# Nanobody substitutions against a sigma-70 region 2 protein

The binder covered a helical surface on an RNA polymerase sigma-70 region 2 domain-containing protein from Sphingobacteriia. That surface combined a patch of isoleucine, phenylalanine and valine side chains with polar and charged residues, several of them acidic. The binder was a 120-residue nanobody (VHH) that reached it with all three CDR loops.

Target, possibly one domain of the full protein: MKEFEKYTDGEVIQKVVKGETKLFEIIIRRYNPFLYKIGRSYNYKHEDTQDLMQDTFIDVFIGLPKFENRSTLKTWIIKIMLNNCYKMQQKWSAKV

Starting design: QVQLQESGGGLVQAGGSLRLSCAASGSGFYLLYAGWYRQAPGKEREQVAGISLIGRTDYADSVKGRFTISRDNDTVYLQMNSLKPEDTAVYYCAASVLRVGGRRGEYDYWGQGTQVTVSS

The predicted pose of the binder on its target:
């Protein structure tokens, strides 16, 4: 069992919102592989996928105090990533 | 607030190596982007290397293949190999942070700088 697997998503959220913000790295490590797969499924290059992942984790971090547990954290993060992928696709289409 | 403290600078002969460290201290933040900048006398400050929260790195062309940026939580490192006299400068750690409930990328922080001198 890896060190970062000690905490549930709920425990990490509580601690980050209370100021233990370094624990947010646990969320990044947990969800990096899923977000990367999503970006690549849109045929974005590695670098663009990384930019989308970064934007997604920024949105997640800023939004954690407002996360209401109406869904799992995983579902919420993936929804944000999908939305960011869609927005970039629209941006590129309009530019072309 | 967030404070950045550089260490590891000094005098080294050409061809040598140095490792710079930057410790970010404070509470209630997450390190979004960090980097190293340098300024030689009479020149503009220039970016040397940068690293994002997911680990994507960028380098100035003048240092590619010689310098390596890395991070471990709130500590950022710059490994400088094959140093040249042209690398002589004051090196600054810089960072952007996230705060819980804050806005994206609104805060920029700078260290005090550390002198790197490369003699021929």
């Amino acid at each position: 069992m890896k060190e970062f697997e000690k905490y549930t998503d709920g425990e990490v959220i509580q601690k980050v919102v209370k100021g233990e913000t370094k624990l947010f790295e646990i969320i990044i490590r947990r969800y990096n592989p899923f977000l990367y797969k999503i970006g690549r499924s849109y045929n974005y290059k590695h670098e663009d996928t990384q930019d989308l992942m970064q934007d997604t984790f920024i949105d997640v971090f800023i939004g954690l105090p407002k996360f209401e547990n109406r869904s799992t954290l995983k579902t919420w993060i993936i929804k944000i990533m999908l939305n960011n992928c869609y927005k970039m696709q629209q941006k590129w289409s309009a530019k072309v | 607030q967030v404070q950045l403290q550089e260490s590891g600078g000094g005098l080294v002969q050409a061809g040598g190596s140095l490792r710079l460290s930057c410790a970010a201290s404070g509470s209630g933040f997450y390190l979004l982007y960090a980097g190293w900048y340098r300024q030689a006398p009479g020149k503009e400050r220039e970016q040397v290397a940068g690293i994002s929260l997911i680990g994507r790195t960028d380098y100035a062309d003048s240092v590619k293949g010689r310098f390596t940026i890395s991070r471990d939580n709130d500590t950022v490192y710059l490994q400088m190999n094959s140093l040249k006299p042209e690398d002589t400068a004051v090196y600054y750690c810089a960072a952007s942070v996230l705060r819980v409930g804050g806005r994206r990328g609104e805060y920029d922080y700078w260290g005090q700088g550390t002198q790197v001198t490369v003699s021929s």

Numbering ran sequentially along each chain and did not follow an antibody scheme. All structures and outcomes were computed, and none was measured experimentally. Each mutant was made from the best design so far and compared with it, and every substitution was in the binder.

## 1. L53V and R56D

In CDR2, Leu53 lay against the target's Ile28 and Gln54. Nearby, Arg56 formed a salt bridge with target Asp51, rested on Glu47 and hydrogen-bonded to its backbone. With L53V and R56D together, predicted binding got much worse. The mutant had no reliable pose. An aspartate facing two acidic residues was plausibly repelled, but the pair could not show which change mattered.

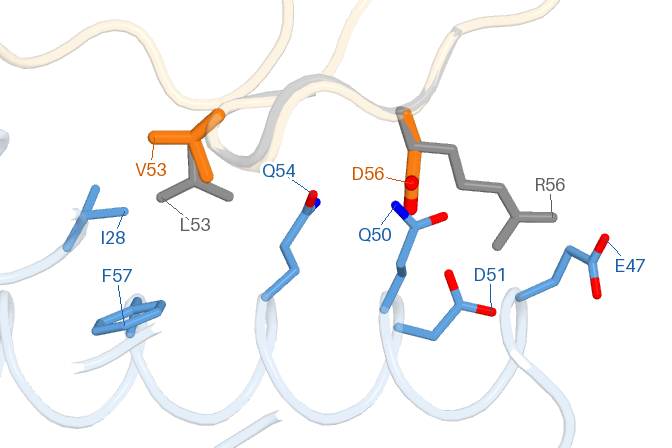
L53V and R56D laid onto the earlier pose near target Ile28, Glu47, Asp51 and Gln54, with old side chains gray, new ones orange and target residues blue. Only one of the repeated predictions is pictured each time, with dashes for its possible hydrogen bonds; some don't hold up in repeat predictions, and the text doesn't count them.

## 2. I54A

Ile54, also in CDR2, packed against the target's Gln50, Gln54 and Phe57. When I54A was made, the binder was predicted to bind worse. It could not be placed with confidence. Alanine's lone methyl group probably fell short of the surface that isoleucine had covered.

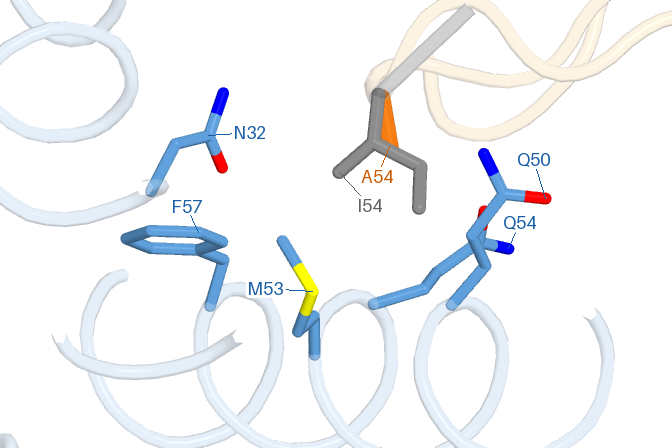
I54A laid onto the earlier pose near target Gln50, Gln54 and Phe57.

## 3. L53V

This mutant changed only Leu53, the CDR2 contact with target Ile28 and Gln54. L53V made predicted binding far weaker. No dependable pose emerged. Valine is hydrophobic too, but shorter and branched next to the backbone, so reach and shape seemed to matter. This substitution could have sunk the first mutant on its own.

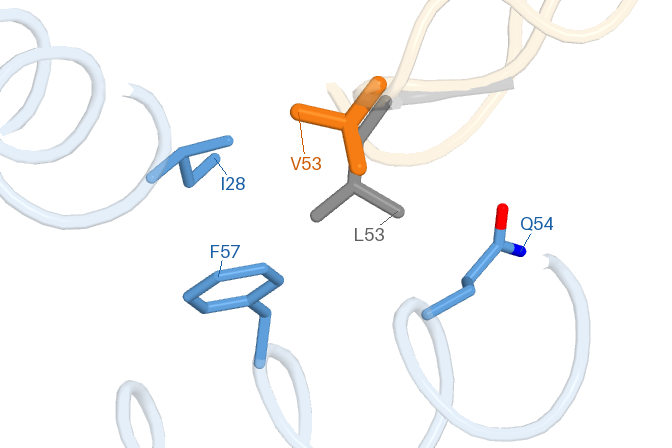
L53V laid onto the earlier pose near target Ile28, Gln54 and Phe57.

## 4. L53N and R103W

Leu53, on target Ile28 and Gln54, was changed along with Arg103 in CDR3, which only grazed target Ile62. With L53N and R103W applied, predicted binding was reduced. The binder's placement was uncertain. A polar amide may have been a poor partner for Ile28, though its effect could not be separated from the tryptophan's.

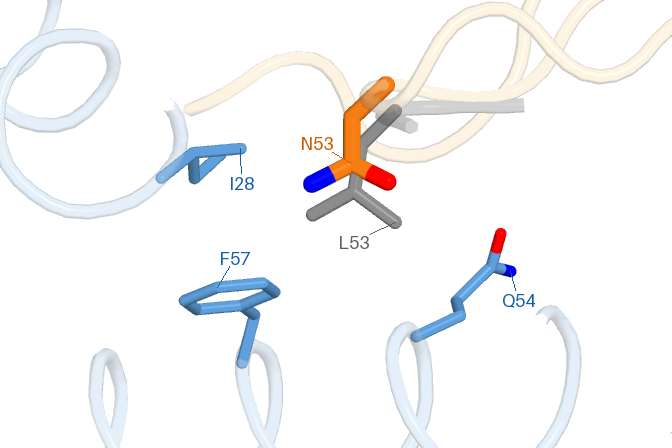
L53N laid onto the earlier pose near target Ile28, Gln54 and Phe57.

## 5. R56L

Arg56 in CDR2 contacted the target's Glu47 and paired with Asp51. The calculations suggested that R56L would severely compromise binding. They gave no trustworthy pose. Leucine can form neither a salt bridge nor a side-chain hydrogen bond, so hydrophobic bulk was apparently no replacement for arginine at this acidic spot.

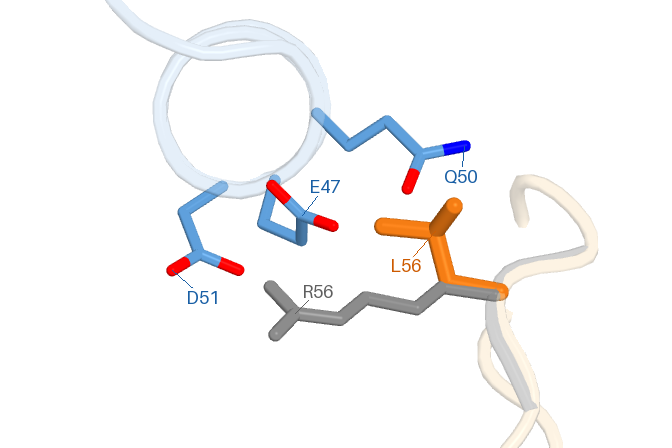
R56L laid onto the earlier pose near target Glu47, Gln50 and Asp51.

## 6. Y30E

Tyr30 in CDR1 spread across the target's Thr21, Lys22, Phe24, Glu25, Ile28 and Phe61. In the modelled complex, the Y30E mutant bound less favorably than the best design so far. Its pose was unresolved. Glutamate removed the ring and would have put a negative charge beside hydrophobic residues and Glu25, both likely penalties.

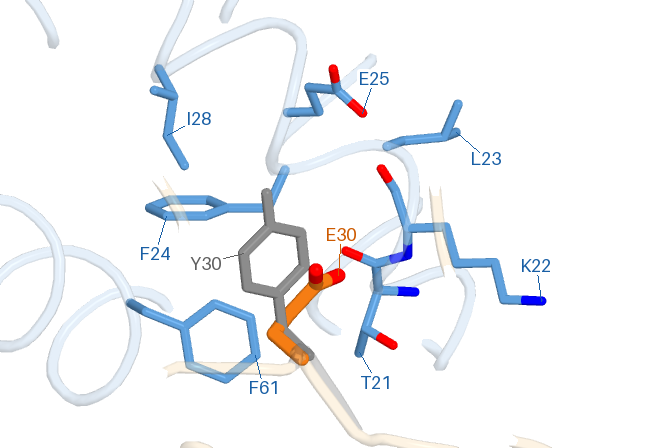
Y30E laid onto the earlier pose near target Phe24, Glu25, Ile28 and Phe61.

## 7. Y30G and L32F

Both positions were in CDR1, where Tyr30 covered the patch around target Phe24 and Phe61, and Leu32 touched target Ile58. For Y30G with L32F, predicted binding got worse. No convincing arrangement was found. Glycine would have left the patch uncovered and phenylalanine may have crowded Ile58, but neither was tested alone.

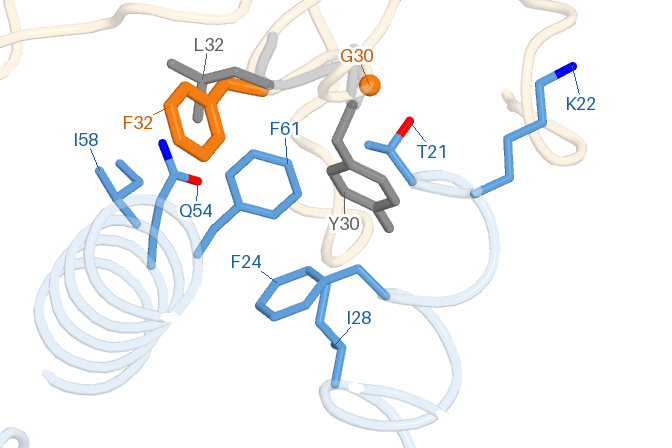
Y30G and L32F laid onto the earlier pose near target Phe24, Ile28, Ile58 and Phe61.

## 8. G28V

Gly28 in CDR1 made only glancing contact with the target's Gly19 and Thr21. Once G28V was made, the binder was expected to bind worse. There was no reliable pose, and such faint contacts did not explain the loss. The loop may have needed glycine's backbone freedom or lacked room for a side chain.

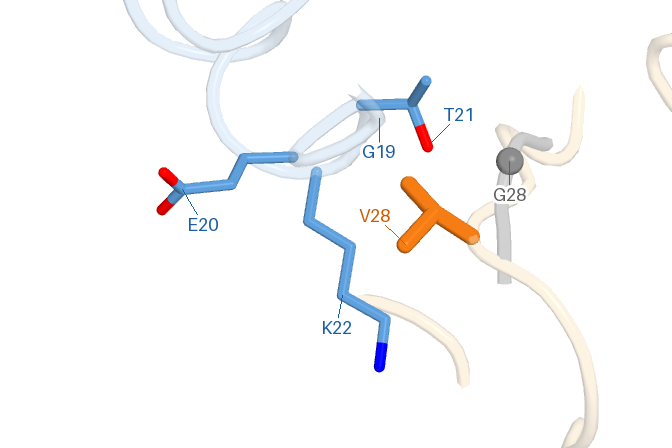
G28V laid onto the earlier pose near target Gly19, Glu20 and Thr21.

## 9. R56S

This substitution replaced Arg56, the CDR2 partner of target Glu47 and Asp51, with a small polar residue. R56S made computed binding much weaker. The binder again lacked a well-defined position. Serine can hydrogen-bond but is short and uncharged. Together with the leucine result, this pointed to a need for arginine's charge and reach.

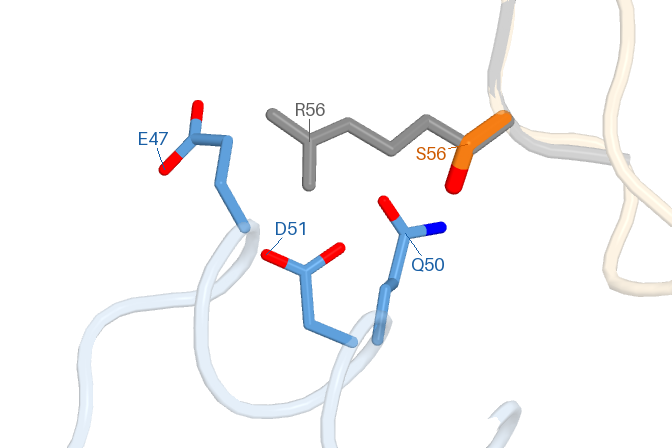
R56S laid onto the earlier pose near target Glu47, Gln50 and Asp51.

## 10. L98Y and R104H

In CDR3, Leu98 packed against the target's Ile58 and Phe61. Arg104 lay on target Asp55 and Ile58 and formed salt bridges with Asp55 and Asp59. With L98Y and R104H applied, modelled binding was reduced. The pose was doubtful. Histidine, shorter and mostly neutral, probably could not keep the salt bridges, while tyrosine may have been too bulky. Their shares of the loss were unknown.

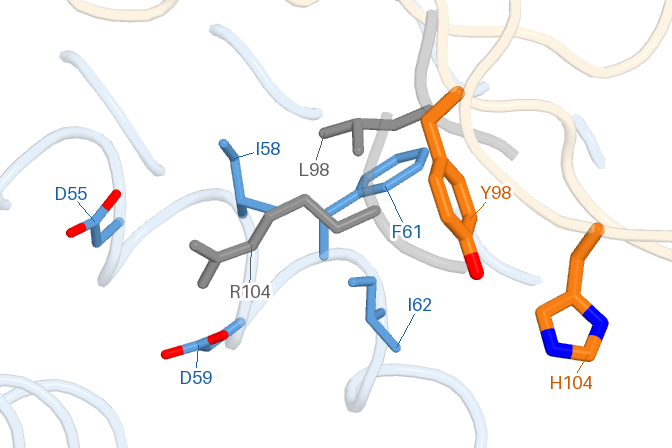
L98Y and R104H near target Asp55, Ile58, Asp59 and Phe61.

## 11. G28M and L98I

Gly28 in CDR1 brushed target Gly19 and Thr21, while Leu98 in CDR3 sat on target Ile58 and Phe61. G28M with L98I was predicted to compromise binding heavily. No credible pose resulted. Methionine may have disturbed CDR1, as valine seemed to, but isoleucine's different branching could also have spoiled the CDR3 packing.

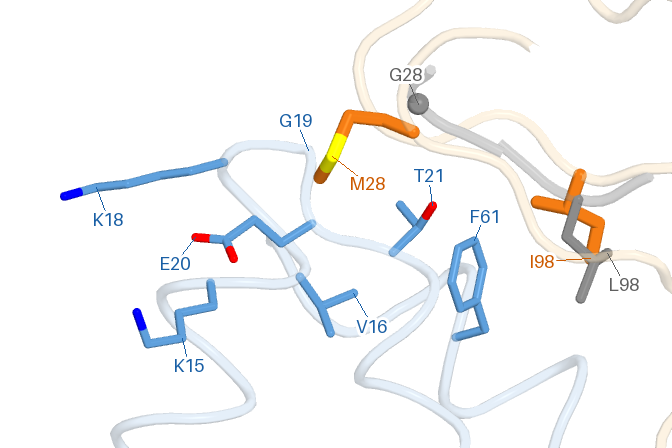
G28M and L98I laid onto the earlier pose near target Gly19, Thr21 and Phe61.

## 12. F29I and R56S

Phe29 in CDR1 hydrogen-bonded through its backbone to target Thr21, and Arg56 engaged target Glu47 and Asp51. In the model, the F29I and R56S mutant bound far less favorably than the best design so far. Its position was uncertain. R56S had already caused a large drop alone, so little could be learned about F29I.

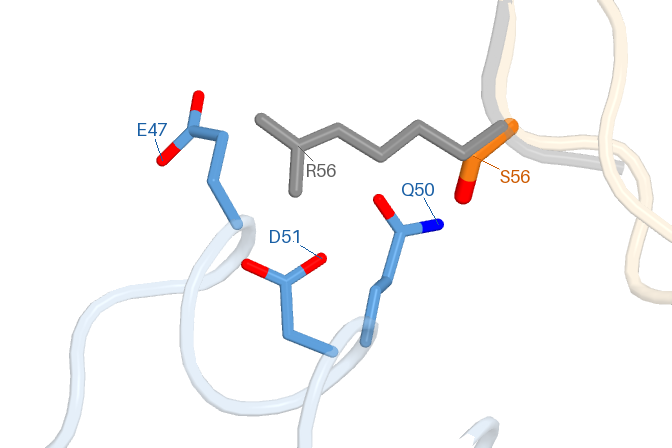
R56S laid onto the earlier pose near target Glu47, Gln50 and Asp51.

## 13. R104V

Arg104 in CDR3 paired with the target's Asp55 and Asp59 and leaned on Ile58. For R104V, predicted binding got much worse. The mutant could not be placed reliably. Valine offered no charge to the aspartates and little reach toward Ile58, which suggested a second acidic site suited to a long, positive side chain.

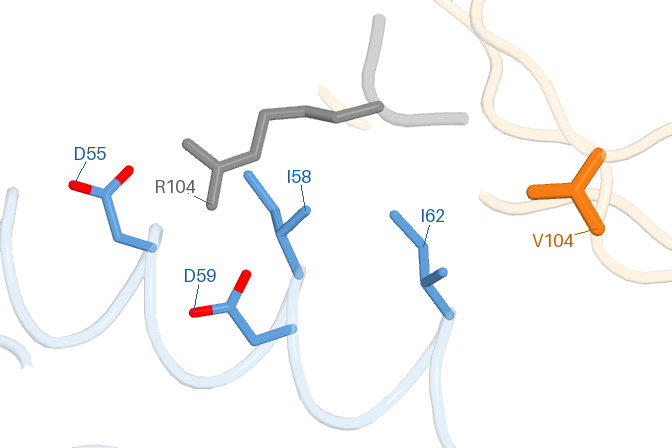
R104V laid onto the earlier pose near target Asp55, Ile58 and Asp59.

## 14. I54F

Ile54 in CDR2 rested on the target's Gln50, Gln54 and Phe57. When I54F was made, the binder was predicted to bind about equally well.

Phenylalanine kept those contacts and added target Met53, and the binder's Arg104 gained a hydrogen bond to the backbone of target Asp55. However, binder Ser52 lost its hydrogen bond to target Gln54, and binder Tyr30 no longer packed against target Glu25. Gains and losses appeared to cancel, and the starting design remained the best design so far.

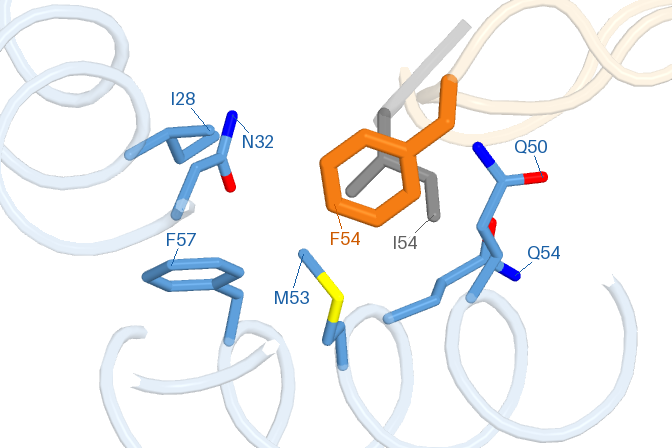
I54F near target Gln50, Met53, Gln54 and Phe57.

## 15. L53F

Leu53 in CDR2 touched the target's Ile28 and Gln54. L53F made predicted binding stronger.

The ring kept both contacts and extended to target Phe57 and Ile58. Two packing contacts were lost elsewhere, between binder Tyr30 and target Glu25 and between binder Arg56 and target Glu47. Phenylalanine probably filled a hydrophobic space that leucine only partly occupied, consistent with the poor result for the smaller valine. L53F was carried forward.

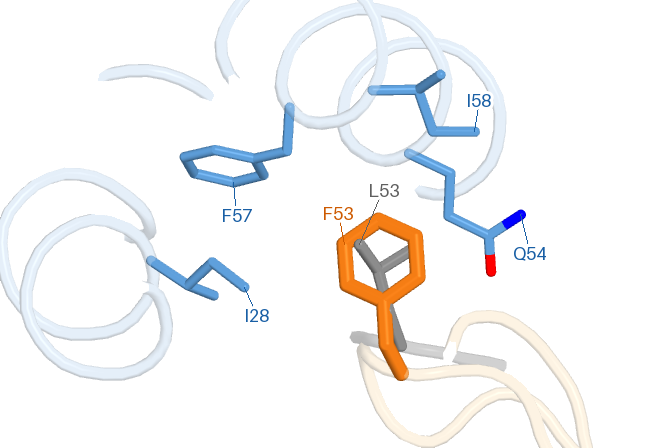
L53F near target Ile28, Gln54, Phe57 and Ile58.

## 16. G28L and F53M

Gly28 in CDR1 lay at the edge of target Gly19 and Thr21, while the new Phe53 contacted target Ile28, Gln54, Phe57 and Ile58. With G28L and F53M applied, predicted binding was sharply reduced. No clear pose was obtained. Flexible methionine may have filled the site less well than a ring, but every mutant that replaced Gly28 had fared poorly, so either change could have been responsible.

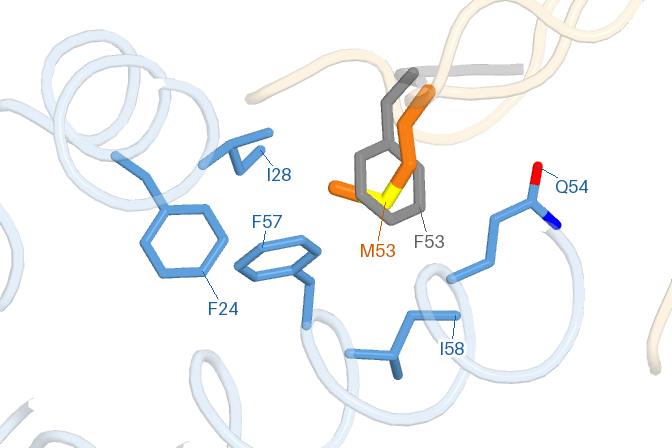
F53M laid onto the earlier pose near target Ile28, Gln54, Phe57 and Ile58.

## 17. I54L

In the design carrying L53F, Ile54 of CDR2 packed against the target's Gln50 and Gln54. The calculations indicated that I54L would improve binding.

Leucine kept target Gln54, gave up Gln50 and reached Met53 and Phe57. Moving the branch one carbon outward seemed to direct the same bulk toward more hydrophobic partners. On the starting design, alanine had apparently been too small and phenylalanine had brought no net benefit. I54L was kept alongside L53F.

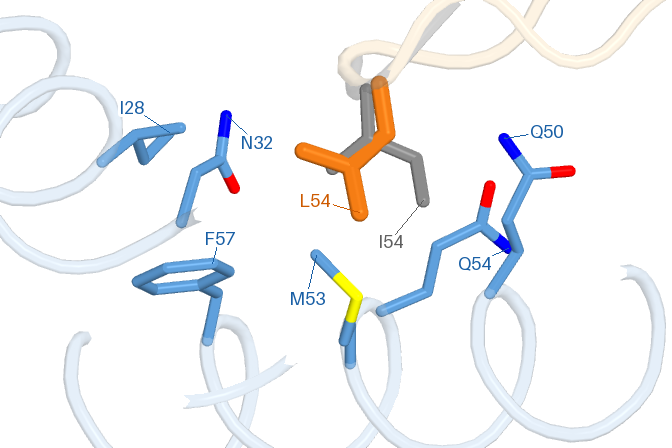
I54L near target Gln50, Met53, Gln54 and Phe57.

## 18. Y30F and L32I

In CDR1, Tyr30 now packed against the target's Thr21, Phe24, Ile28 and Phe61 and hydrogen-bonded to Glu25. Leu32 touched target Ile58. In the modelled complex, the Y30F and L32I mutant bound more favorably than the best design so far.

Phe30 kept the ring's packing without the hydrogen bond, and Ile32 still met Ile58. The tyrosine hydroxyl therefore seemed dispensable. No new contact explained the gain, and neither substitution could be credited alone. Both were kept.

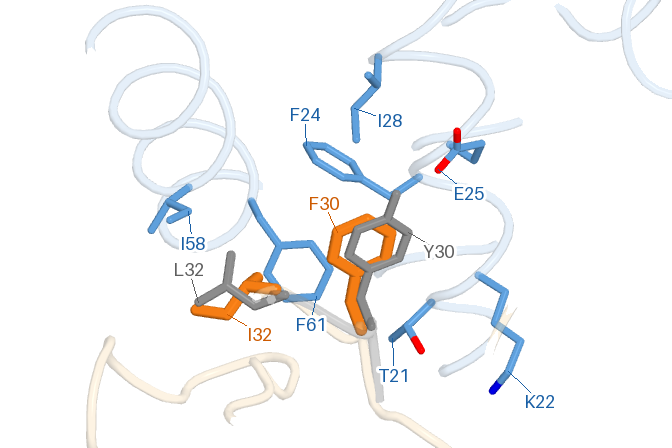
Y30F and L32I near target Phe24, Glu25, Ile28, Ile58 and Phe61.

## The final design

The best design overall carried Y30F, L32I, L53F and I54L. Its predicted binding was far better than that of the starting design, and its interface was modelled with confidence.

Final design: QVQLQESGGGLVQAGGSLRLSCAASGSGFFLIYAGWYRQAPGKEREQVAGISFLGRTDYADSVKGRFTISRDNDTVYLQMNSLKPEDTAVYYCAASVLRVGGRRGEYDYWGQGTQVTVSS

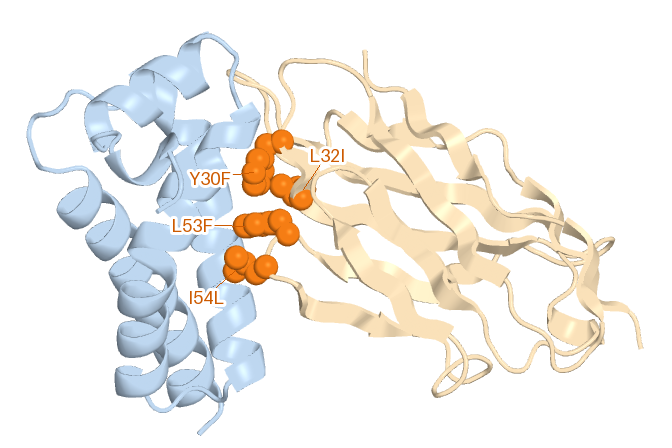
The whole final complex, with the target pale blue, the binder pale orange and the side chains that differ from the start as orange spheres.

## What the target wanted from a binder

The predictions favored close hydrophobic packing, flanked by positive charges. An aromatic ring at binder position 30 covered the target's Phe24, Ile28 and Phe61, and another at position 53 met its Ile28, Phe57 and Ile58. Leucine did best at position 54, against target Met53 and Gln54 in the final model. The binder's Ile32 and Leu98 also packed on target Ile58, and Val100 on target Val17, although none of these positions was varied alone.

Arginine was favored at binder position 56, facing target Glu47 and Asp51, and at position 104, facing target Asp55. The final model also held hydrogen bonds from binder Ser52 to target Gln54 and from the Phe29 backbone to target Thr21, plus a salt bridge between framework Asp74 and target Lys22.

The predictions argued against replacing either arginine, shrinking position 53 or 54, putting an acid in place of the ring at position 30, or giving Gly28 a side chain. Those mutants lacked reliable poses, so the reasons remained inferences. Every predicted gain came from exchanging one sizeable, largely hydrophobic side chain for another while both arginines stayed in place.